Interviewer: The target is a DUF397 domain-containing protein from Nocardia: MATTAKYRPHARGWFTSSRSNNGNQCVEVRFDGDAVLIRDSKYRRNPANRPDEEPIITVTACEWTAFIDTVTGRAAATSVLTVHTAEDGHTSLGHRATTLTYTPEEWQAFLDGAIAGEFDRIILPA

The starting nanobody, numbered sequentially along its chain, is: QVQLQESGGGLVQAGGSLRLSCTTSGFTSNNGISSWFRQAPGEEREFVGAIRWSNGTTDYADSVKGRFTISRDNAKNTFYLQMNSLKTEDTAVYYCARVVLREDGKLGFVWGQGTQVTVSS

Modelled complex:
């Protein structure tokens, strides 16, 4: 995989779209070196859920860029992430054995943020 | 089955303006993202800009920012590319595209057939 010199994380922790209902119902993303992690804020709000079993999707920076470019209409690239939107608007984001399910509002906020560039990786000066 | 048709291409003098339209059929949702691309002879197809149908949020390639504007009319299932201050290097076949979910769960594009834009000096 490419070194971290090609991409620098813009955010150091978990972040979400500026359009999200912060902290309650959102798509959360973290840039971590060459990895991009995705999780569902709803998991941690349910006290029956075990913290050590939290589902997290992990992809490479290259795979993330391909996904963002495709979902925002910037490029026709094959993505390793699968997207299924049910008739009620709930969207399942899948990778390997992991599936994250988002409400229509969460997914719409994510897409709005993505097309506005909020989830792009930025190359920072050294 | 989603189908896209571009219209509005033609010949225009440098500095002029032109408006392209893309009408979508076989699709009734106001959700999703549609894009304009262009392809000059001997070149790869290049991104021009995109619009989100639900709220009108747009994104543009650096080469066209400030000159091109994308808008949409949800009632007509049509989105537009307004091209101002045209340059000879804008000469290309312009394609509209729509992000779609394929049956395998992966994202892809449906493409229009293209409309020629020629900018004369």
């Amino acid at each position: 995989m490419a070194t971290t010199a090609k991409y620098r994380p813009h955010a150091r922790g978990w972040f979400t779209s500026s359009r999200s209902n912060n902290g309650n119902q959102c798509v959360e993303v973290r840039f971590d070196g060459d990895a991009v992690l995705i999780r569902d804020s709803k998991y941690r709000r349910n006290p029956a859920n075990r913290p050590d079993e939290e589902p997290i999707i992990t992809v490479t920076a290259c795979e993330w860029t391909a996904f963002i470019d495709t979902v925002t209409g910037r490029a026709a690239a094959t993505s390793v992430l699968t997207v299924h939107t049910a008739e009620d608007g709930h969207t399942s984001l899948g990778h390997r054995a992991t599936t994250l399910t988002y409400t229509p509002e969460e997914w719409q906020a994510f897409l709005d943020g993505a097309i506005a560039g909020e989830f792009d990786r930025i190359i920072l000066p050294a | 089955q989603v189908q896209l048709q571009e219209s509005g291409g033609g010949l225009v003098q440098a500095g002029g303006s032109l408006r392209l339209s893309c009408t979508t059929s076989g699709f009734t949702s106001n959700n999703g993202i549609s894009s304009w691309f262009r392809q000059a002879p001997g070149e790869e197809r290049e991104f021009v800009g995109a619009i989100r149908w639900s709220n009108g949020t747009t994104d543009y390639a650096d080469s066209v920012k400030g000159r091109f504007t994308i808008s949409r009319d949800n009632a007509k299932n049509t989105f537009y590319l307004q091209m101002n201050s045209l340059k000879t290097e804008d000469t290309a076949v312009y394609y509209c595209a729509r992000v779609v979910l394929r049956e395998d769960g992966k994202l892809g594009f449906v493409w229009g057939q293209g409309t020629q834009v020629t900018v004369s000096s």

Designer: Every structure and outcome here comes from prediction, with no affinity measured.

Interviewer: The first mutant changes the binder's R to N at position 52 and K to D at position 106. What do the original residues touch?

Designer: R52, in CDR2, lies against the target's helical Q108, L111 and I115 and forms a salt bridge with D112. K106, in CDR3, grazes target S79 and T82. The pair is a predicted loss, with no reliable placement of the binder. Asparagine may be too short and polar for that helix surface, but either mutation could be responsible.

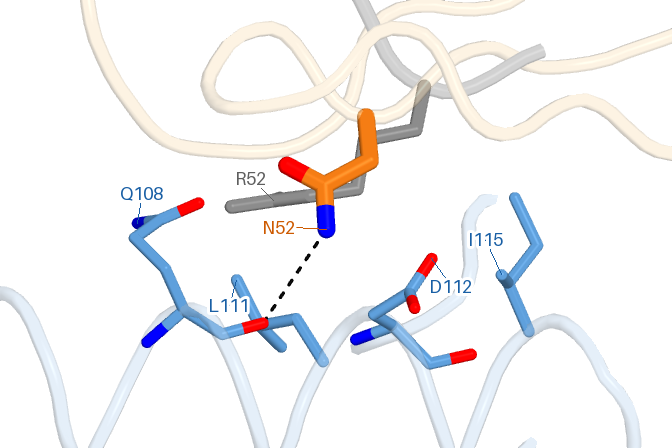
R to N at position 52 near target Q108, L111, D112 and I115, with the old side chain gray, the new orange and target residues blue. Each close-up shows one of several predicted models, with close polar atoms joined by dashes; the text counts only contacts that most of the models share.

Interviewer: What about R to M at position 52 alone, replacing the same packing and salt bridge?

Designer: That is predicted to boost binding, and it becomes the template for further mutants. M52 rests against target L111, D112 and I115. The salt bridge appears dispensable, perhaps because a flexible, nonpolar chain suits the neighboring leucine and isoleucine.

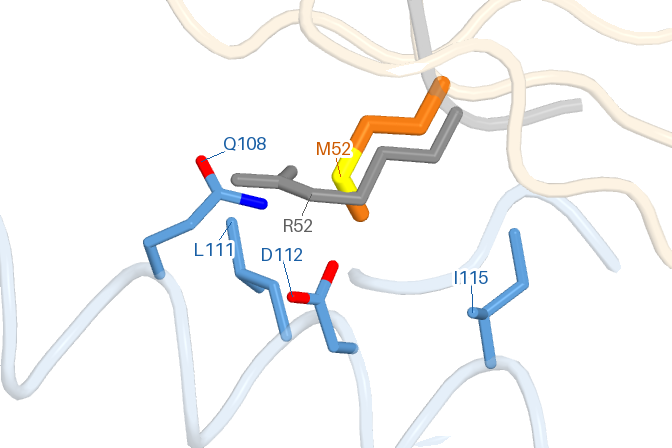
R to M at position 52, beside target Q108, L111, D112 and I115.

Interviewer: How does I to Y at position 33 fare?

Designer: I33, in CDR1, sits against target T72. With tyrosine, the modelled interface deteriorates sharply, and no dependable pose emerges. The ring may be too bulky for the space at the end of the target's helix.

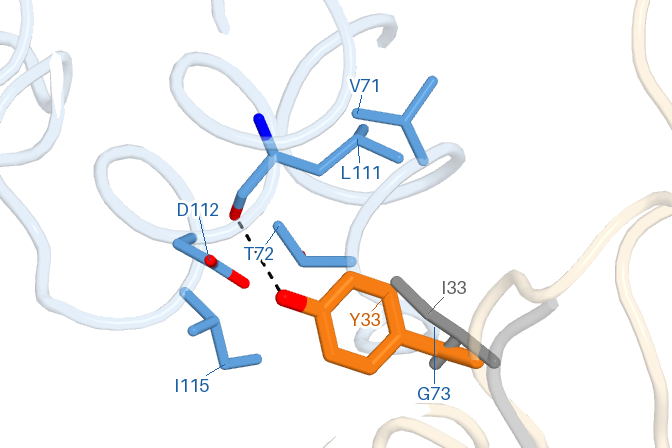
I to Y at position 33, with target V71, T72, G73, L111 and I115.

Interviewer: And S to L at position 35?

Designer: S35, also in CDR1, hydrogen-bonds to the backbone of target G73. This mutant is far less likely to bind, by the model, and its placement is uncertain. Leucine lacks the hydroxyl for that bond and probably crowds a close approach to the backbone.

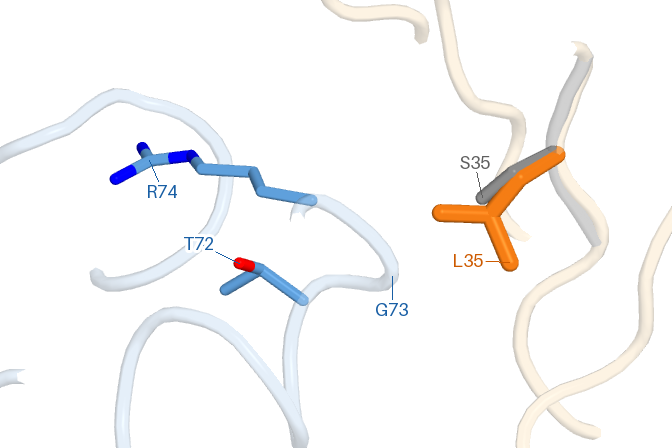
S to L at position 35, overlaid on the template's pose near target T72, G73 and R74.

Interviewer: What happens with I to H at position 33, the residue against target T72?

Designer: It is expected to hurt badly. There is no trustworthy pose to inspect, but a flat, polar ring seems a poor substitute for isoleucine's compact, branched hydrocarbon.

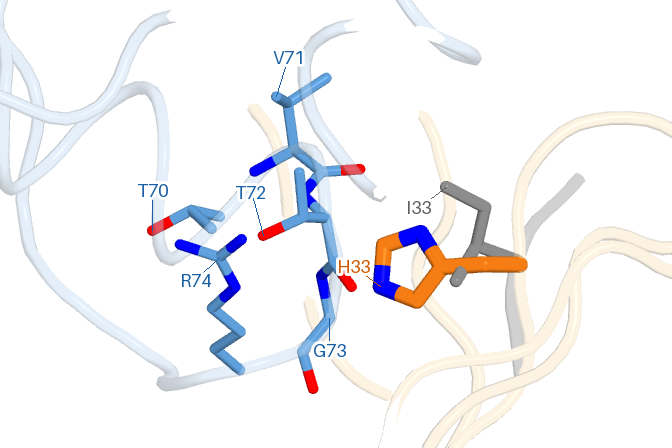
I to H at position 33, superimposed on the template's pose beside target T70 through R74.

Interviewer: Suppose S to A at position 34 comes with T to R at position 57.

Designer: S34, in CDR1, has no consistent target contact, while T57, in CDR2, touches target I115. Together the mutations are predicted to diminish binding. The binder has no settled position, so contacts cannot explain the loss or assign it to either change.

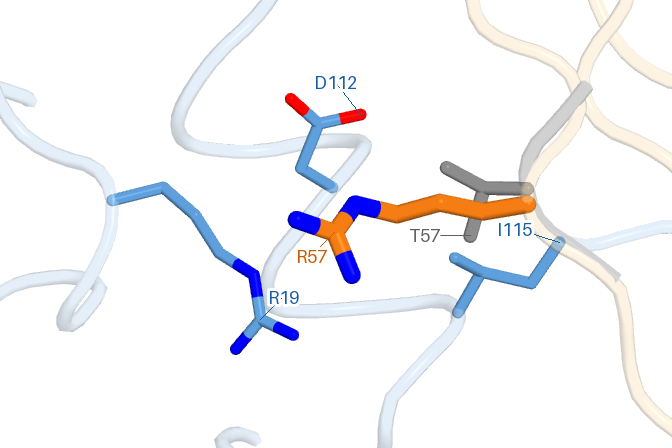
T to R at position 57, near target R19, D112 and I115.

Interviewer: And T to R at position 57 with G to Y at position 105?

Designer: T57 again starts against target I115, and G105, in CDR3, shares a backbone hydrogen bond with target V83. The result is a large predicted gain, and both mutations enter the template. R57 lies against target D112 and I115 and forms a salt bridge with D112, although the target's positive R19 is close. Y105 keeps the backbone bond and adds packing against target T82 and H84. Either set of new contacts could contribute.

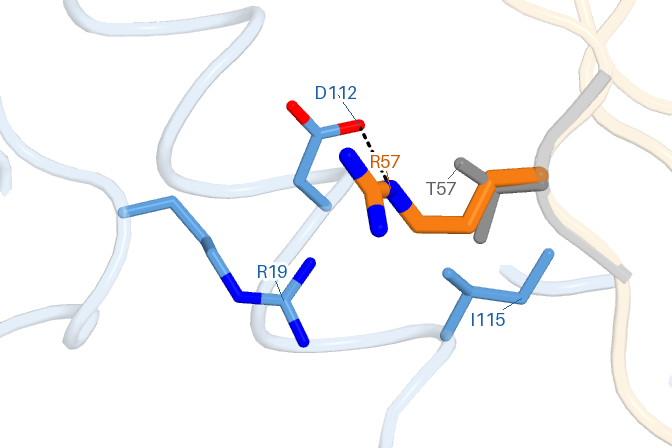
T to R at position 57, shown with target R19, D112 and I115.

Interviewer: What does Y to G at position 105 do, with the binder's R57 retained?

Designer: It removes the ring lying against target T82 and H84, and the modelled interface deteriorates greatly. Glycine keeps only the backbone bond to target V83. This isolates a substantial contribution from tyrosine, probably because it covers the strand's surface, though glycine's flexibility could also matter. The template keeps Y105.

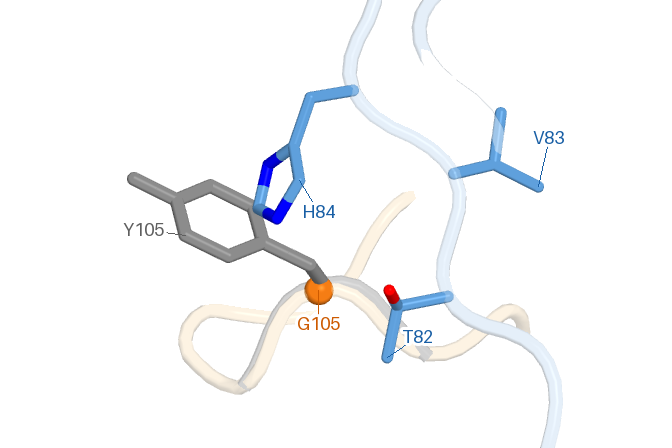
Y to G at position 105, alongside target T82, V83 and H84.

Interviewer: Next door, what about K to L at position 106?

Designer: In this template K106 leans on target T82. Leucine is expected to hurt. It only brushes target S79 and T82, so lysine's longer reach and charged tip may better suit this polar spot.

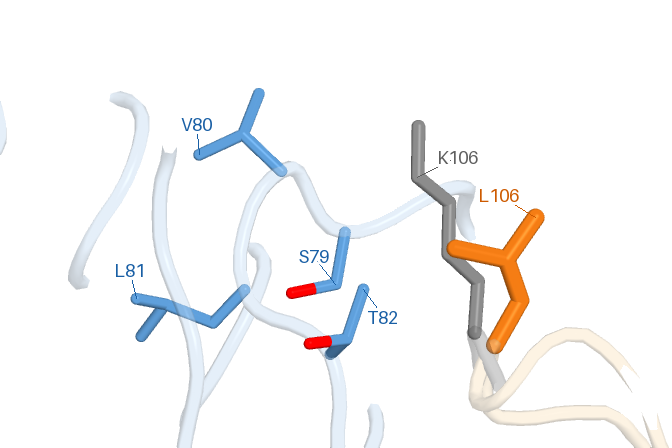
K to L at position 106, near target S79, V80, L81 and T82.

Interviewer: How about F to N at position 109?

Designer: F109, in CDR3, nestles against target T70, G73, A75 and A76, where a helix gives way to a loop. The predicted loss is large, leaving no reliable pose. A small amide probably cannot replace the broad, nonpolar face that phenylalanine presents to these small residues.

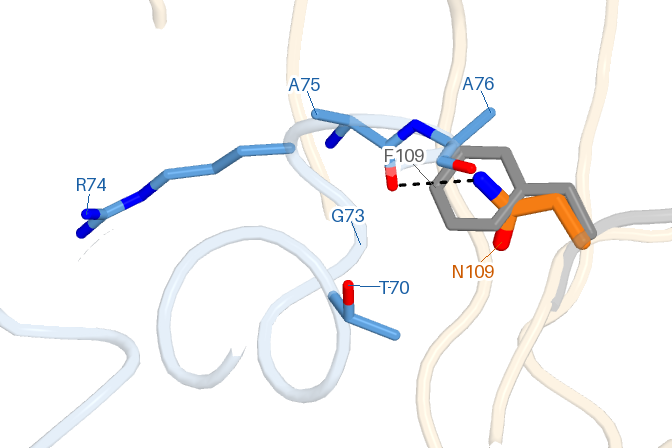
F to N at position 109, with target T70, G73, R74, A75 and A76.

Interviewer: What follows from I to P at position 33 plus R to K at position 57?

Designer: I33 touches target T72, while R57 contacts target I115 and pairs with D112. The combination is predicted to diminish binding greatly. P33 meets target V71, T72 and G73. K57 still touches target D112 and stays near R19, but loses the salt bridge and the I115 contact. Elsewhere, binder W111 gains target A76, while binder M52, Y105 and L107 lose their packing with target D112, T82 and F67, respectively. Such scattered changes suggest a shifted fit, which cannot be pinned on one mutation.

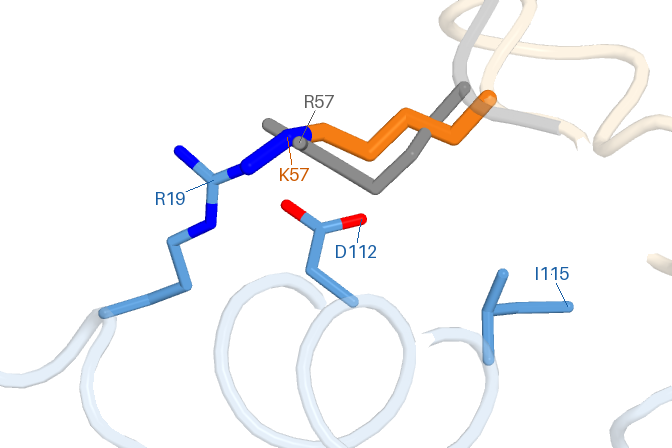
R to K at position 57, beside target R19, D112 and I115.

Interviewer: Take D to I at position 59 with D to H at position 104.

Designer: D59, in CDR2, forms a salt bridge with target R74, and D104, in CDR3, skims target T82. By the model, this mutant is less likely to bind. I59 reaches target I115, H104 makes no lasting contact, and binder K106 loses target T82. The new nonpolar contact may not repay the missing charge pair, though the two mutations' effects are entangled.

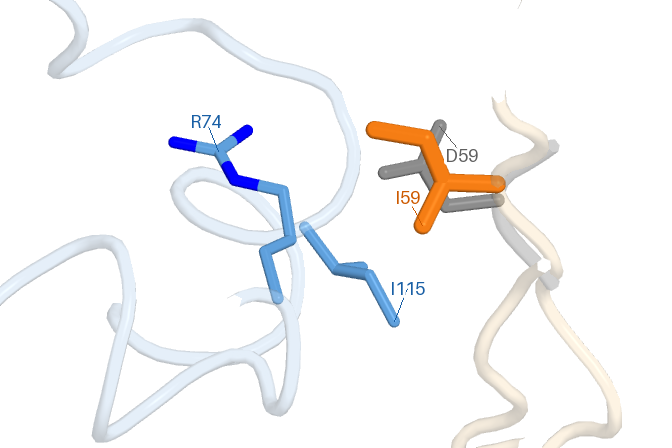
D to I at position 59, with target R74 and I115.

Interviewer: What about I to R at position 33 and L to F at position 101?

Designer: I33 rests on target T72, and L101, in CDR3, on target V83. The pair is expected to hurt severely, and the binder's placement becomes unclear. Both replacements are larger, and arginine adds a charge, so crowding or a poorly accommodated charge could be the cause.

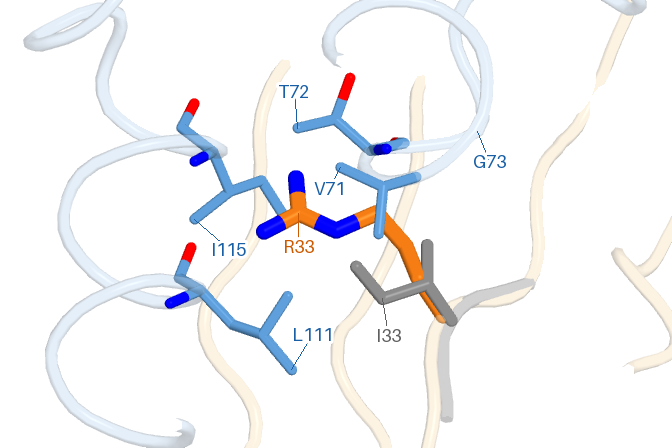
I to R at position 33, laid onto the template's pose near target V71, T72, G73, L111 and I115.

Interviewer: And I to L at position 33 by itself, again opposite target T72?

Designer: That brings a large predicted loss, without a dependable pose. Leucine matches isoleucine in size and is similarly nonpolar, but branches farther from the backbone. The position therefore seems to demand a particular shape.

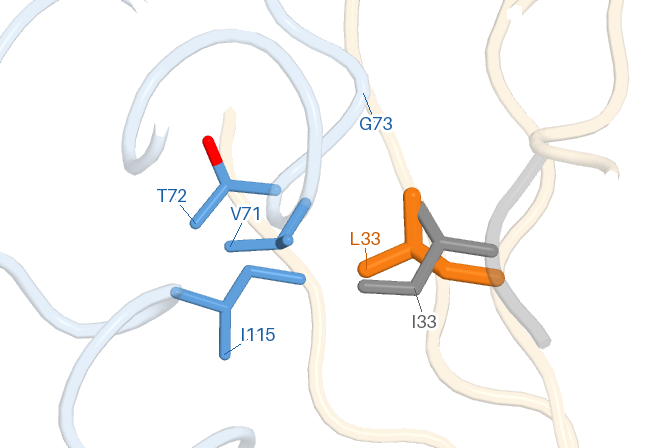
I to L at position 33, beside target V71, T72, G73 and I115.

Interviewer: How does L to I at position 101 turn out?

Designer: L101 contacts target V83. Isoleucine is expected to help, and it joins the template. I101 touches the same valine, while binder R57 loses its packing against target D112 but retains the salt bridge. These contacts do not explain the gain. Branching nearer the backbone might suit the local shape of CDR3.

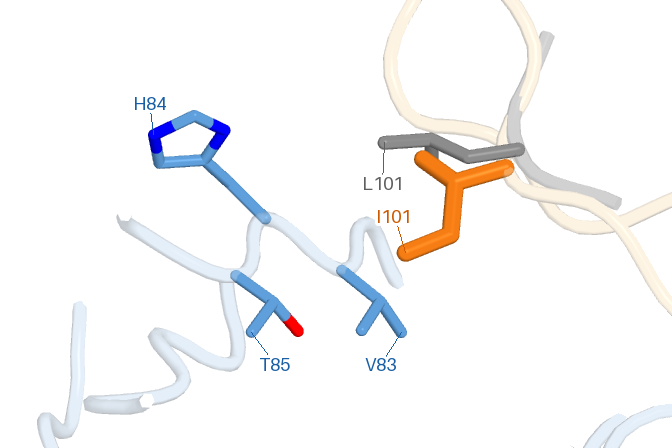
L to I at position 101, next to target V83, H84 and T85.

Interviewer: What happens with I to L at position 101 together with F to Y at position 109?

Designer: I101 lies against target V83, and F109 against target T70, G73, A75 and A76. The modelled interface deteriorates markedly, no reliable pose remains, and the template stands. The previous template holds a pose with L101 and differs from this mutant only at position 109, which implicates tyrosine. Its hydroxyl may lack room or a hydrogen-bond partner.

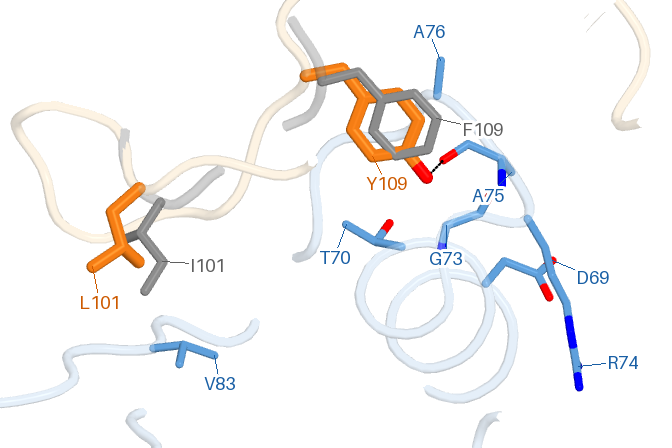
F to Y at position 109 and I to L at position 101, with target T70, G73, A75, A76 and V83.

Interviewer: Which design ranks best overall?

Designer: The one carrying M52, R57, I101 and Y105. By the model, it is far more likely to bind than the start, and its interface is predicted with confidence. Its sequence is: QVQLQESGGGLVQAGGSLRLSCTTSGFTSNNGISSWFRQAPGEEREFVGAIMWSNGRTDYADSVKGRFTISRDNAKNTFYLQMNSLKTEDTAVYYCARVVIREDYKLGFVWGQGTQVTVSS

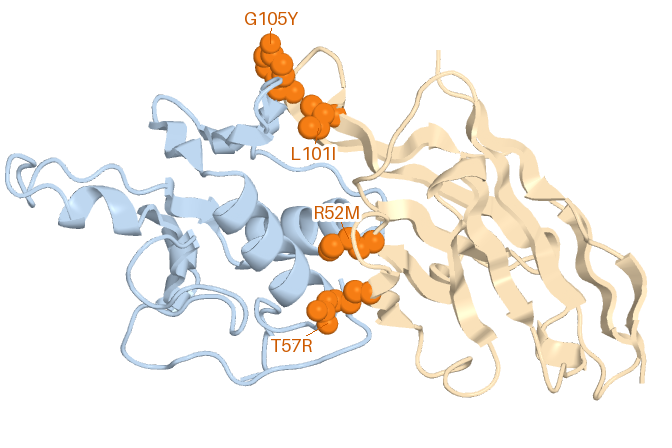
The whole final complex, with the target pale blue, the binder pale orange and side chains that differ from the start as orange spheres.

Interviewer: What does this target want from a binder?

Designer: Around target T70 through A76, the predictions favor a close fit: isoleucine at binder position 33, a small hydrogen-bonding serine at 35 and phenylalanine at 109. Target R74 is met by the binder's acidic D59 and its framework rings F37 and F47.

Along the target helix from Q108 to I115, they favor nonpolar methionine at binder position 52. Binder S54 and N55 hydrogen-bond to target Q108 and D112, respectively. Binder R57 also pairs with that aspartate, though its separate benefit is unestablished.

At the target strand around V83, they favor isoleucine at binder position 101, lysine at 106, and tyrosine at 105, which adds ring packing to a backbone bond. Binder L107 links that strand to target F67, T70 and V71.

The predictions argue against rings or even leucine at binder position 33, leucine at 35 or 106, glycine at 105, and polar groups at 109.